Mutating a minibinder against a hemerythrin-like protein

A tryptophan, with its broad indole ring, stands out on the largely helical site studied here. It belongs to the target, a hemerythrin-like domain-containing protein from Pseudomonadota. The binder is a 94-residue helical miniprotein.

Target sequence: MTETQGLQWTDAFLLGYEPMDDTHREFVEIVDKLLTCPDAEMAGLLQAFITHAEAHFGLENTWMEETGFPPRDCHISEHKAVMESAVQVEDLVRSGDFATGREFAAELANWFPGHADYLDSALAQWMAKRKLGGVPVVLRRNLQFER

Starting binder sequence: SDEEEAMSYYEQYAGKGSPPLIFINYLVVLLYRKIYGSKDKLNKKEIKKDIKLIKEIIKFINKILPKLSKKEKKKAKKLIKTLKKLIKILKKKL

In silico complex, binder last:
Amino acid sequence: MTETQGLQWTDAFLLGYEPMDDTHREFVEIVDKLLTCPDAEMAGLLQAFITHAEAHFGLENTWMEETGFPPRDCHISEHKAVMESAVQVEDLVRSGDFATGREFAAELANWFPGHADYLDSALAQWMAKRKLGGVPVVLRRNLQFER
Amino acid sequence: SDEEEAMSYYEQYAGKGSPPLIFINYLVVLLYRKIYGSKDKLNKKEIKKDIKLIKEIIKFINKILPKLSKKEKKKAKKLIKTLKKLIKILKKKL
């Protein structure tokens, strides 16, 4: 049982934060694997990255569009640039250009802290307030309310 | 207000040390290398796809341009100039 409306907001974070936290762990894990993997594994790891990023960016983009998140244009565009770059890099890696694959992984590592600290944090706070409107909405099997 | 708070995070990101063009710039570098480095390997279908993508990137940069710092506006205009040159090169290959 949740203690307060803030604990329910934590449960709304579970939809917005828990998937984001898992995504952040997966992101760091995939990027590290891309930096360190044998060349033969790189294309598969890029495909896994694209699949995961499509799901997570897609969810975030939908939230931003539906709620009118004020900085959504820039946030969505960063997601789009990452995805387009990933597709281009995957083609290059499949053609044997593994150095560009590792370069892409390094670029992701350089980019991610700022994106997370500023844009994802802002979106998470926005979504908790906006999606729940201060009133809890149960979006998981046994949850959840806004703070 | 919630809108002001959300914009505050973005303004900190865009204006103070994390320009929103980092991955756009990288994508432009990838396209530049592809077009100059592998120019003999592009068929017409690939060329049309790249022109479409480059036009979309230009449209997006123009959309965010008013929100960029003076320094980032200068970088953004340079990127647009480069992208327009890439379109010209690609059209000559059609």

Every structure, and every gain, loss or lack of change in binding, is estimated by computation rather than measured. Each mutant is made from, and compared with, the working design, meaning the best binder so far. Mutations are always in the binder.

1. Binder Tyr9, in helix 1, lies against target Tyr118 and Ala122 and hydrogen-bonds to Gln125. Is Y9A bad news for binding? Result: No, the prediction is about neutral, and the working design stays. Alanine only grazes target Tyr118 and Ala122, which suggests that the ring and its hydrogen bond add little overall.

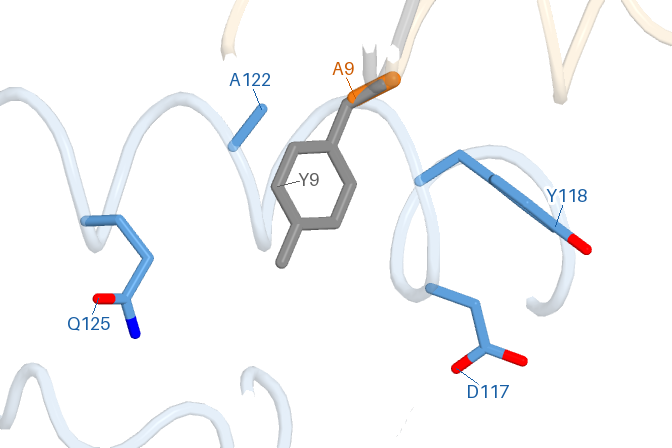
Y9A, with the old side chain in gray, the new one in orange, and target residues including Tyr118, Ala122 and Gln125 in blue. In every panel, a dashed line is a polar contact in that particular model; the text goes by what most predictions agree on, which may be fewer bonds.

2. Binder Ile64, in helix 3, rests on target Cys74. Suppose I64V were present: would the binder be a poorer one? Result: No, it is predicted to be about as good as before, and Ile64 stays. Valine, one carbon smaller, hardly reaches Cys74, so close contact here seems dispensable.

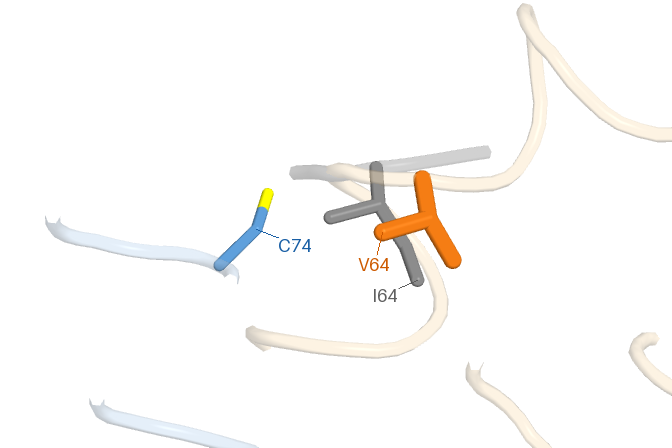
I64V beside target Cys74, with the old binder laid onto the new pose.

3. Binder Tyr10, in helix 1, contacts target Pro71, Cys74 and Leu119. Binder Phe23, in helix 2, sits among target Ala81, Val82, Ser85, Phe104, Glu107, Leu108 and Trp111. Does Y10H with F23A help or hurt? Result: It hurts predicted binding badly, and the mutant cannot be placed reliably on the target. Alanine probably leaves a largely hydrophobic pocket empty, but the smaller, more polar histidine may share the blame.

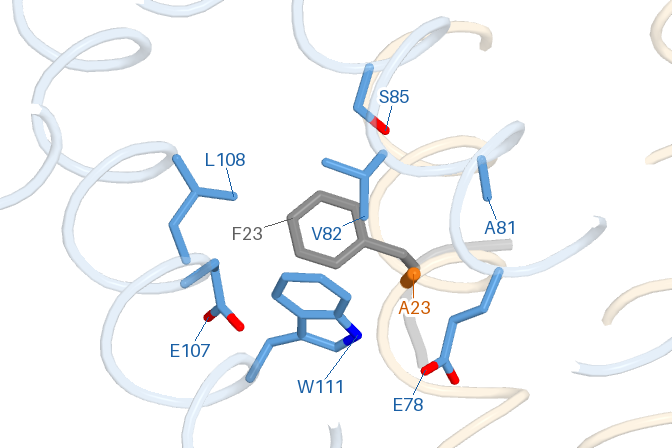
F23A among target residues including Val82, Leu108 and Trp111.

4. Binder Glu3, in helix 1, leans on target Pro70 and Trp126, while binder Lys67, in helix 3, brushes target Pro70 and Asp73. Does the mutant with E3M and K67R enhance binding? Result: No, predicted binding is greatly reduced, with no dependable bound arrangement. An acidic residue may suit the start of helix 1, but the contacts do not explain so large a loss, and neither mutation is tested alone.

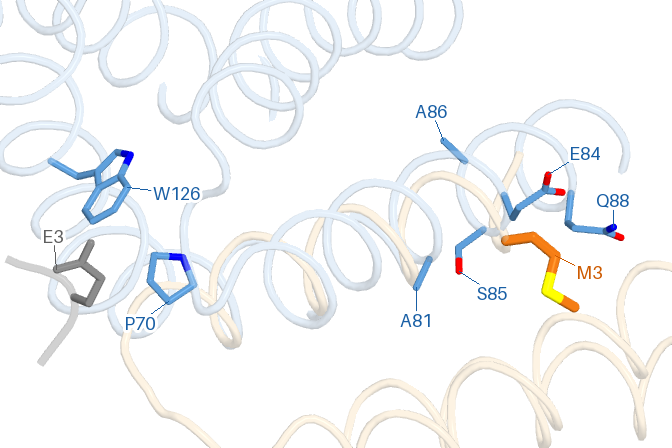
E3M laid onto the earlier design's pose, with target residues including Pro70 and Trp126.

5. Binder Leu27, in helix 2, lies against target Glu84. Does L27F improve recognition of the target? Result: No, predicted recognition worsens sharply, and the binder's placement becomes uncertain. Both side chains are hydrophobic, so the likely trouble is shape: a rigid ring may not fit where leucine does.

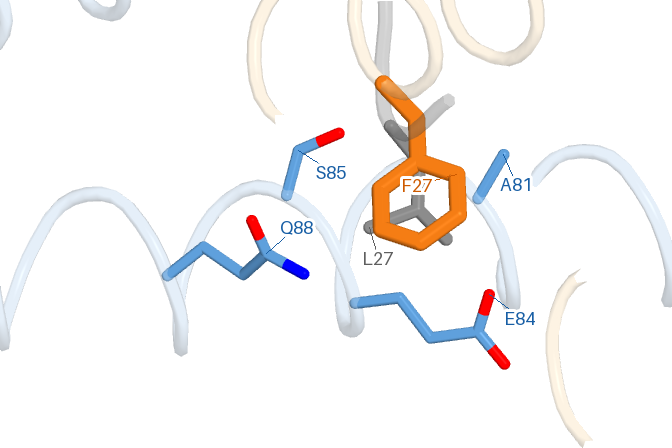
L27F with target Ala81, Glu84, Ser85 and Gln88.

6. Binder Phe23 occupies the target pocket lined by Ala81, Val82, Ser85, Phe104, Glu107, Leu108 and Trp111. What is F23M likely to do to binding? Result: It is predicted to enhance it, and this mutant becomes the working design. Methionine keeps those neighbours except Ser85, while binder Ile24 eases away from target Ala81. A flexible nonpolar chain may settle into the pocket more comfortably than a ring.

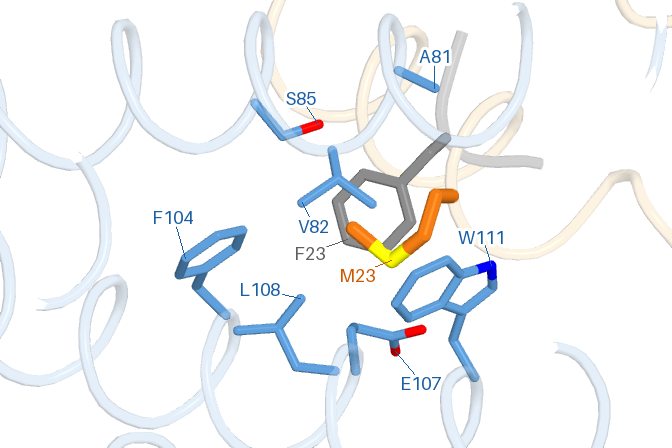
F23M among target residues including Val82, Phe104, Leu108 and Trp111.

7. Binder Glu5, in helix 1, forms a salt bridge with target Lys129. Is E5D bad news for binding? Result: No, predicted binding is about the same, and Glu5 stays. The shorter aspartate scarcely reaches Lys129. The bridge may be worth little, as is common when water competes for the charges.

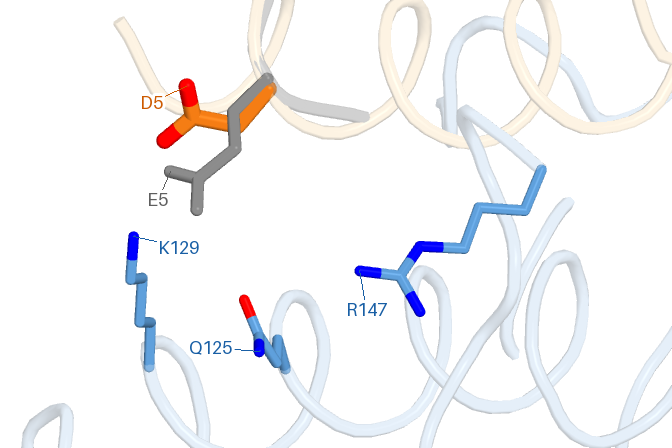
E5D with target Gln125, Lys129 and Arg147.

8. Binder Leu30, in helix 2, covers target Ser85 and Val89. With L30H, would this be a poorer binder? Result: Yes, a far poorer one by prediction, with no trustworthy bound position. A polar imidazole is probably a poor substitute for leucine against the hydrocarbon side chain of Val89.

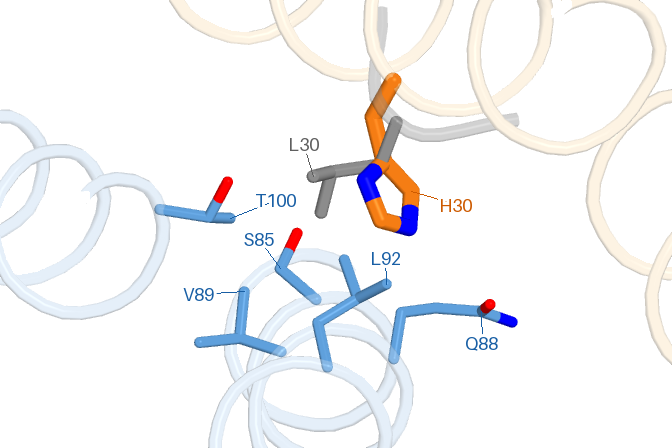
L30H laid onto the earlier design's pose, with target residues including Ser85, Val89 and Leu92.

9. Binder Tyr13, in helix 1, hydrogen-bonds to target Glu78 and also contacts Gly114, Tyr118 and Leu119. Binder Met23 fills the pocket beside target Trp111. Does Y13H with M23Q help or hurt? Result: It hurts severely in the prediction, and no reliable complex emerges. Histidine may fall short of Glu78, and glutamine brings an amide into mostly nonpolar surroundings. Either could be responsible.

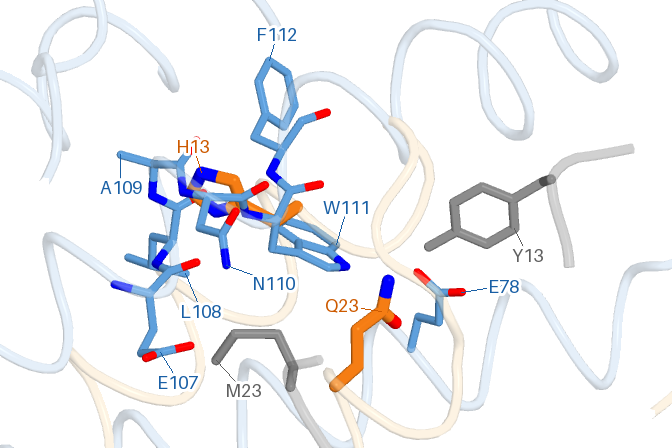
M23Q and Y13H laid onto the earlier design's pose, with target residues including Glu78, Leu108 and Trp111.

10. Binder Tyr26, in helix 2, touches target Ser85, Glu103, Phe104 and Glu107, hydrogen-bonding to Glu103 and the backbone of Phe104. Does the Y26L mutant enhance binding? Result: No, it greatly reduces predicted binding and leaves the placement unresolved. Leucine has neither ring nor hydroxyl, so hydrophobicity alone appears insufficient here.

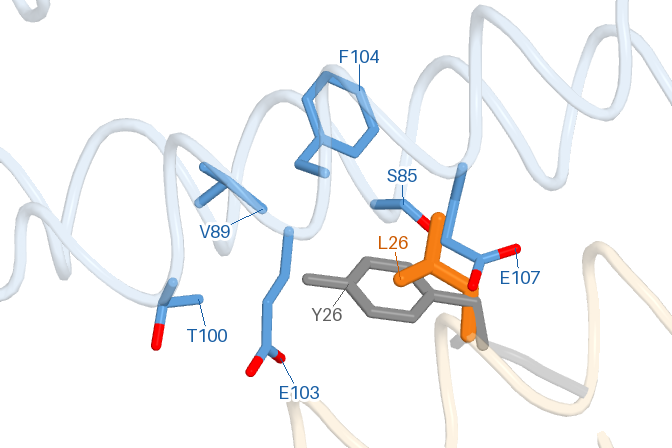
Y26L with target residues including Ser85, Glu103, Phe104 and Glu107.

11. Binder Lys16, in a loop, rests on target Tyr118, and binder Met23 contacts target Ala81, Val82, Phe104, Glu107, Leu108 and Trp111. Do K16R and M23Q improve recognition? Result: No, predicted recognition is much worse. Arginine keeps the Tyr118 contact. Glutamine touches target Glu78, Val82 and Trp111 and hydrogen-bonds to Glu107, but leaves Ala81, Phe104 and Leu108. Binder Ile22 loses target Trp111, while binder Leu27 gains target Ser85. The hydrogen bond probably cannot repay the lost nonpolar contact, although K16R may contribute.

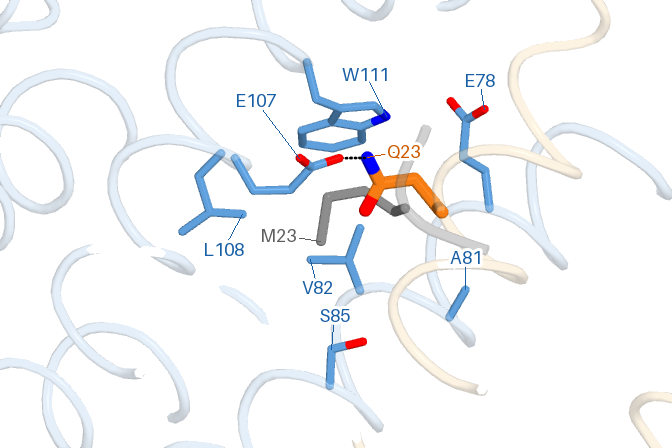
M23Q with target residues including Glu78, Val82, Glu107 and Trp111.

12. Binder Ile24, in helix 2, skims target Ala81, and binder Ile87, in helix 4, makes no lasting target contact. What are I24T and I87L likely to do to binding? Result: They are predicted to enhance it, and both enter the working design. Threonine still only skims Ala81, and leucine stays off the target. The contacts do not explain the gain or reveal which mutation supplies it.

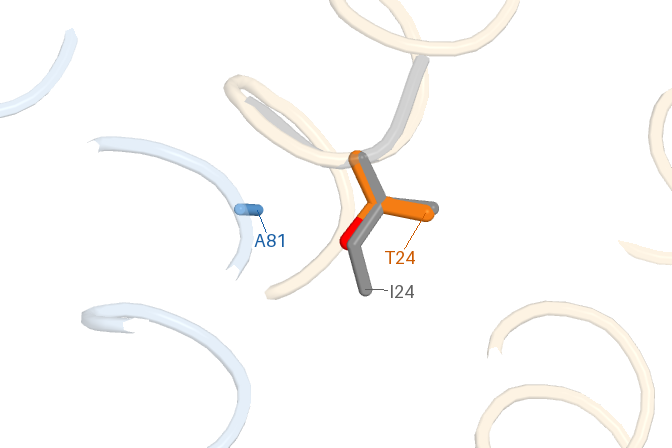
I24T beside target Ala81.

13. Binder Gln12, in helix 1, lies on target Tyr118, and binder Met23 now contacts target Val82, Phe104, Glu107, Leu108 and Trp111. Is Q12G with M23F bad news? Result: Yes, predicted binding suffers. Glycine nearly loses Tyr118, although binder Lys16 gains contact and a hydrogen bond there. Phenylalanine adds target Ala81 and Ser85, and binder Leu27 also reaches Ala81, so extra contacts need not mean improvement. The loss fits the earlier preference for methionine, but glycine may also loosen helix 1.

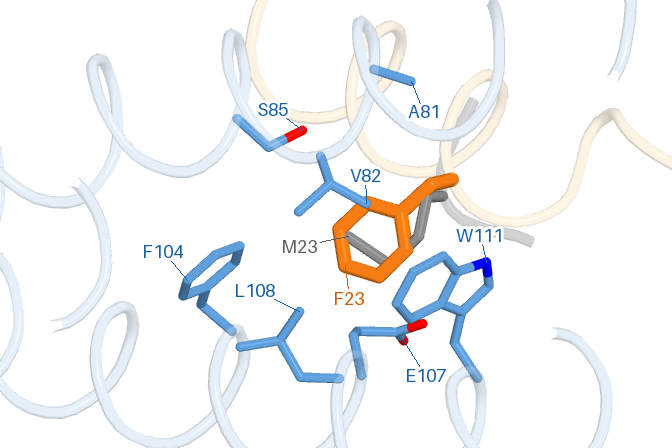
M23F among target residues including Ala81, Ser85, Phe104 and Trp111.

14. Binder Ala6, in helix 1, nestles against target Phe69 and Pro71, while binder Lys34, in helix 2, grazes target Gln88. Suppose A6F and K34S were present: would the binder be poorer? Result: Yes, it is predicted to be poorer. Phenylalanine keeps Pro71 but trades Phe69 for target Gln125 and Trp126, and serine makes no stable contact. Binder Lys16 gains target Tyr118, but binder Asp2 loses its salt bridge to target Arg130 and binder Glu3 leaves Trp126. The ring may displace the start of helix 1, though K34S could also matter.

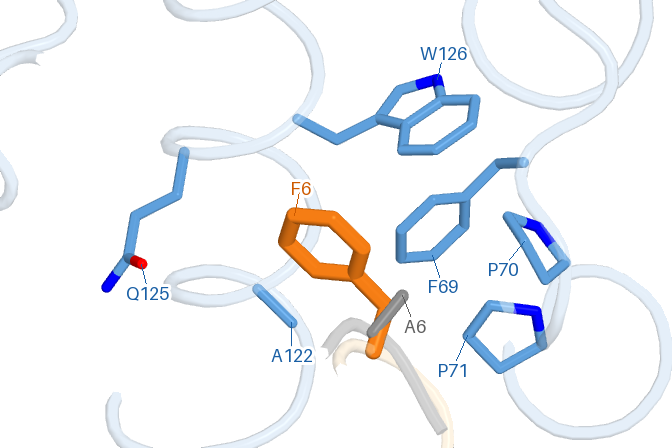
A6F with target residues including Phe69, Pro71, Gln125 and Trp126.

15. Binder Tyr9 now contacts target Tyr118, Ser121 and Ala122 and hydrogen-bonds to Gln125. Binder Gly15, also in helix 1, has no consistent target partner. Does Y9A with G15A help or hurt? Result: It helps predicted binding, and both mutations join the working design. Binder Ala9 only brushes Tyr118 and Ala122, binder Ala15 stays off the target, and binder Ile64 regains target Cys74. Alanine favors helices more than glycine does, so helix 1 may be steadier. Y9A alone is neutral in the starting design, which points toward G15A without isolating it in this background.

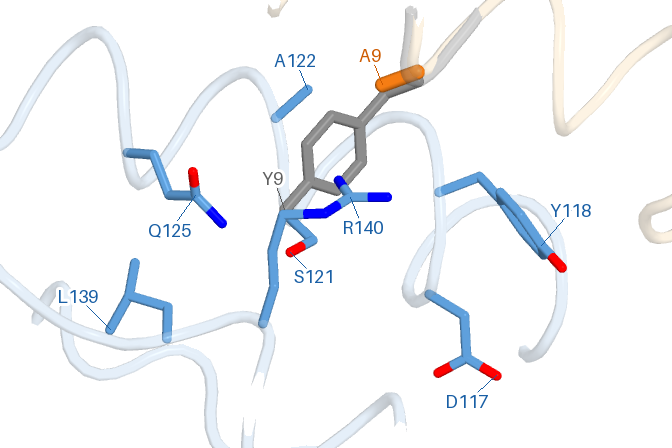
Y9A with target residues including Tyr118, Ser121, Ala122 and Gln125.

16. Binder Tyr13 hydrogen-bonds to target Glu78 amid Gly114, Tyr118 and Leu119, and binder Leu27 covers target Ala81 and Glu84. Does the mutant with Y13Q and L27D enhance binding? Result: No, predicted binding falls steeply, and no convincing complex forms. Glutamine gives up the aromatic surface, and aspartate may be repelled by Glu84. Their effects cannot be separated.

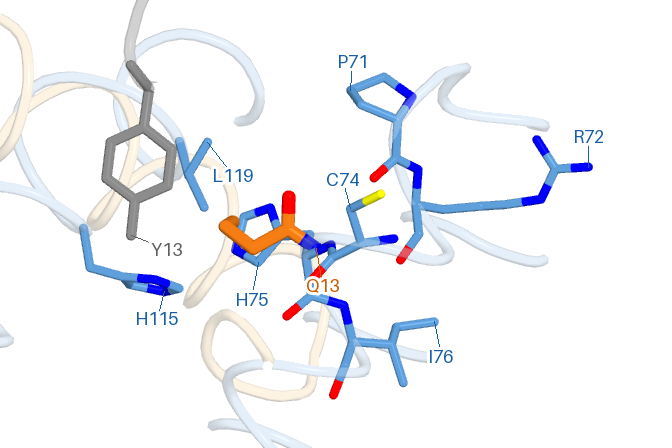
Y13Q laid onto the earlier design's pose, with target residues including Cys74, His115 and Leu119.

17. Binder Glu3 rests on target Pro70 and Trp126, and binder Leu31, in helix 2, just reaches target Gln88. Do E3I and L31T improve recognition? Result: No, predicted recognition worsens greatly. Both positions keep their contacts, but binder Glu56 loses its salt bridge to target Lys80, a change that hardly explains so large a drop. Both new side chains are beta-branched and may weaken their helices, and the lost charge may matter too.

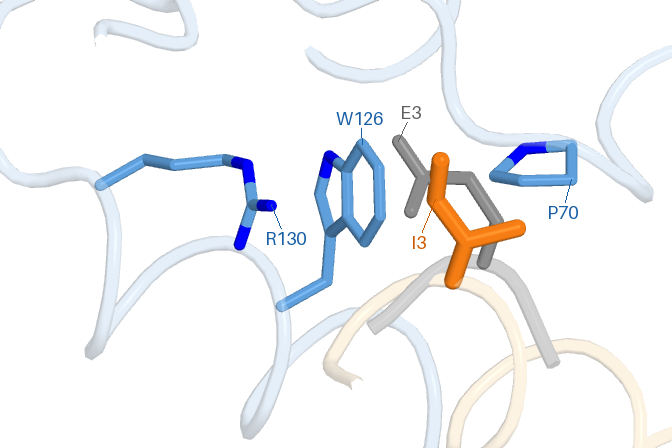
E3I with target Pro70, Trp126 and Arg130.

18. Binder Glu3 contacts target Pro70 and Trp126, and binder Leu27 contacts target Ala81 and Glu84. What are E3V and L27N likely to do to binding? Result: They are predicted to diminish it. Valine keeps glutamate's partners, while asparagine exchanges leucine's for a hydrogen bond to target Ser85. Binder Tyr13 and Lys16 gain target His115 and Tyr118 respectively, and binder Ser18 loses target Gly114. Lost packing at position 27 or lost charge at position 3 could account for the decline.

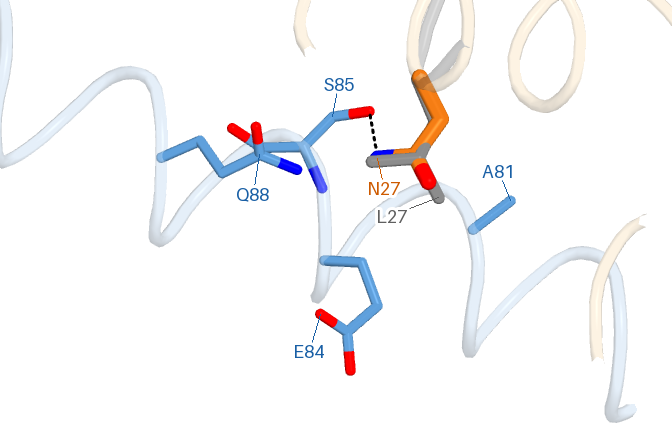
L27N with target Ala81, Glu84, Ser85 and Gln88.

The best design overall is mutant 15, which carries Y9A, G15A, F23M, I24T and I87L and is predicted to bind far better than the start.

Final binder sequence: SDEEEAMSAYEQYAAKGSPPLIMTNYLVVLLYRKIYGSKDKLNKKEIKKDIKLIKEIIKFINKILPKLSKKEKKKAKKLIKTLKKLLKILKKKL

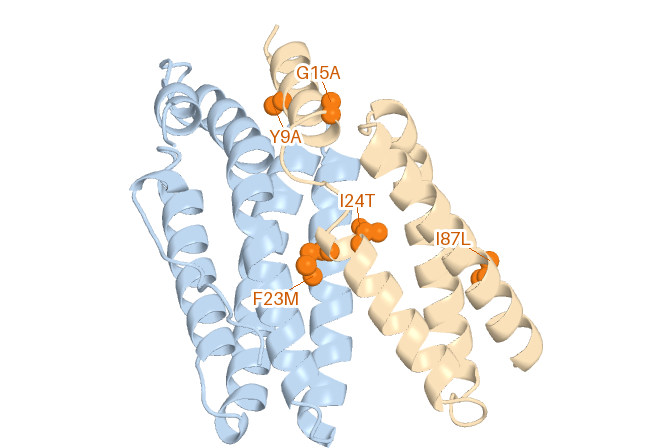
The final complex, with the target in pale blue, the binder in pale orange and the side chains that differ from the start as orange spheres.

The predictions favor a binder whose helix 2 fits the target closely. Position 23 does best with methionine in the pocket formed by target Val82, Phe104, Leu108 and Trp111. Position 26 favors tyrosine, hydrogen-bonded to target Glu103. Leucine suits position 27, against target Ala81 and Glu84, and position 30, against target Ser85 and Val89.

In helix 1, the favored binder keeps Tyr10 against target Pro71 and Leu119, Tyr13 bonded to target Glu78, a small Ala6 beside target Phe69, and acidic Asp2 and Glu3 near target Trp126. This evidence is less direct, since Asp2 is never mutated and the others change only in pairs. Binder Tyr9, the Glu5 salt bridge and the full bulk of Ile64 appear dispensable, while positions with little or no target contact are worth exploring.

The predictions argue against phenylalanine at binder position 27, leucine at 26 and histidine at 30. With the doubt that paired mutations leave, they also disfavor small or polar residues at 23, polar ones at 27, a bulky one at 6, and replacing Glu3, Tyr10 or Tyr13.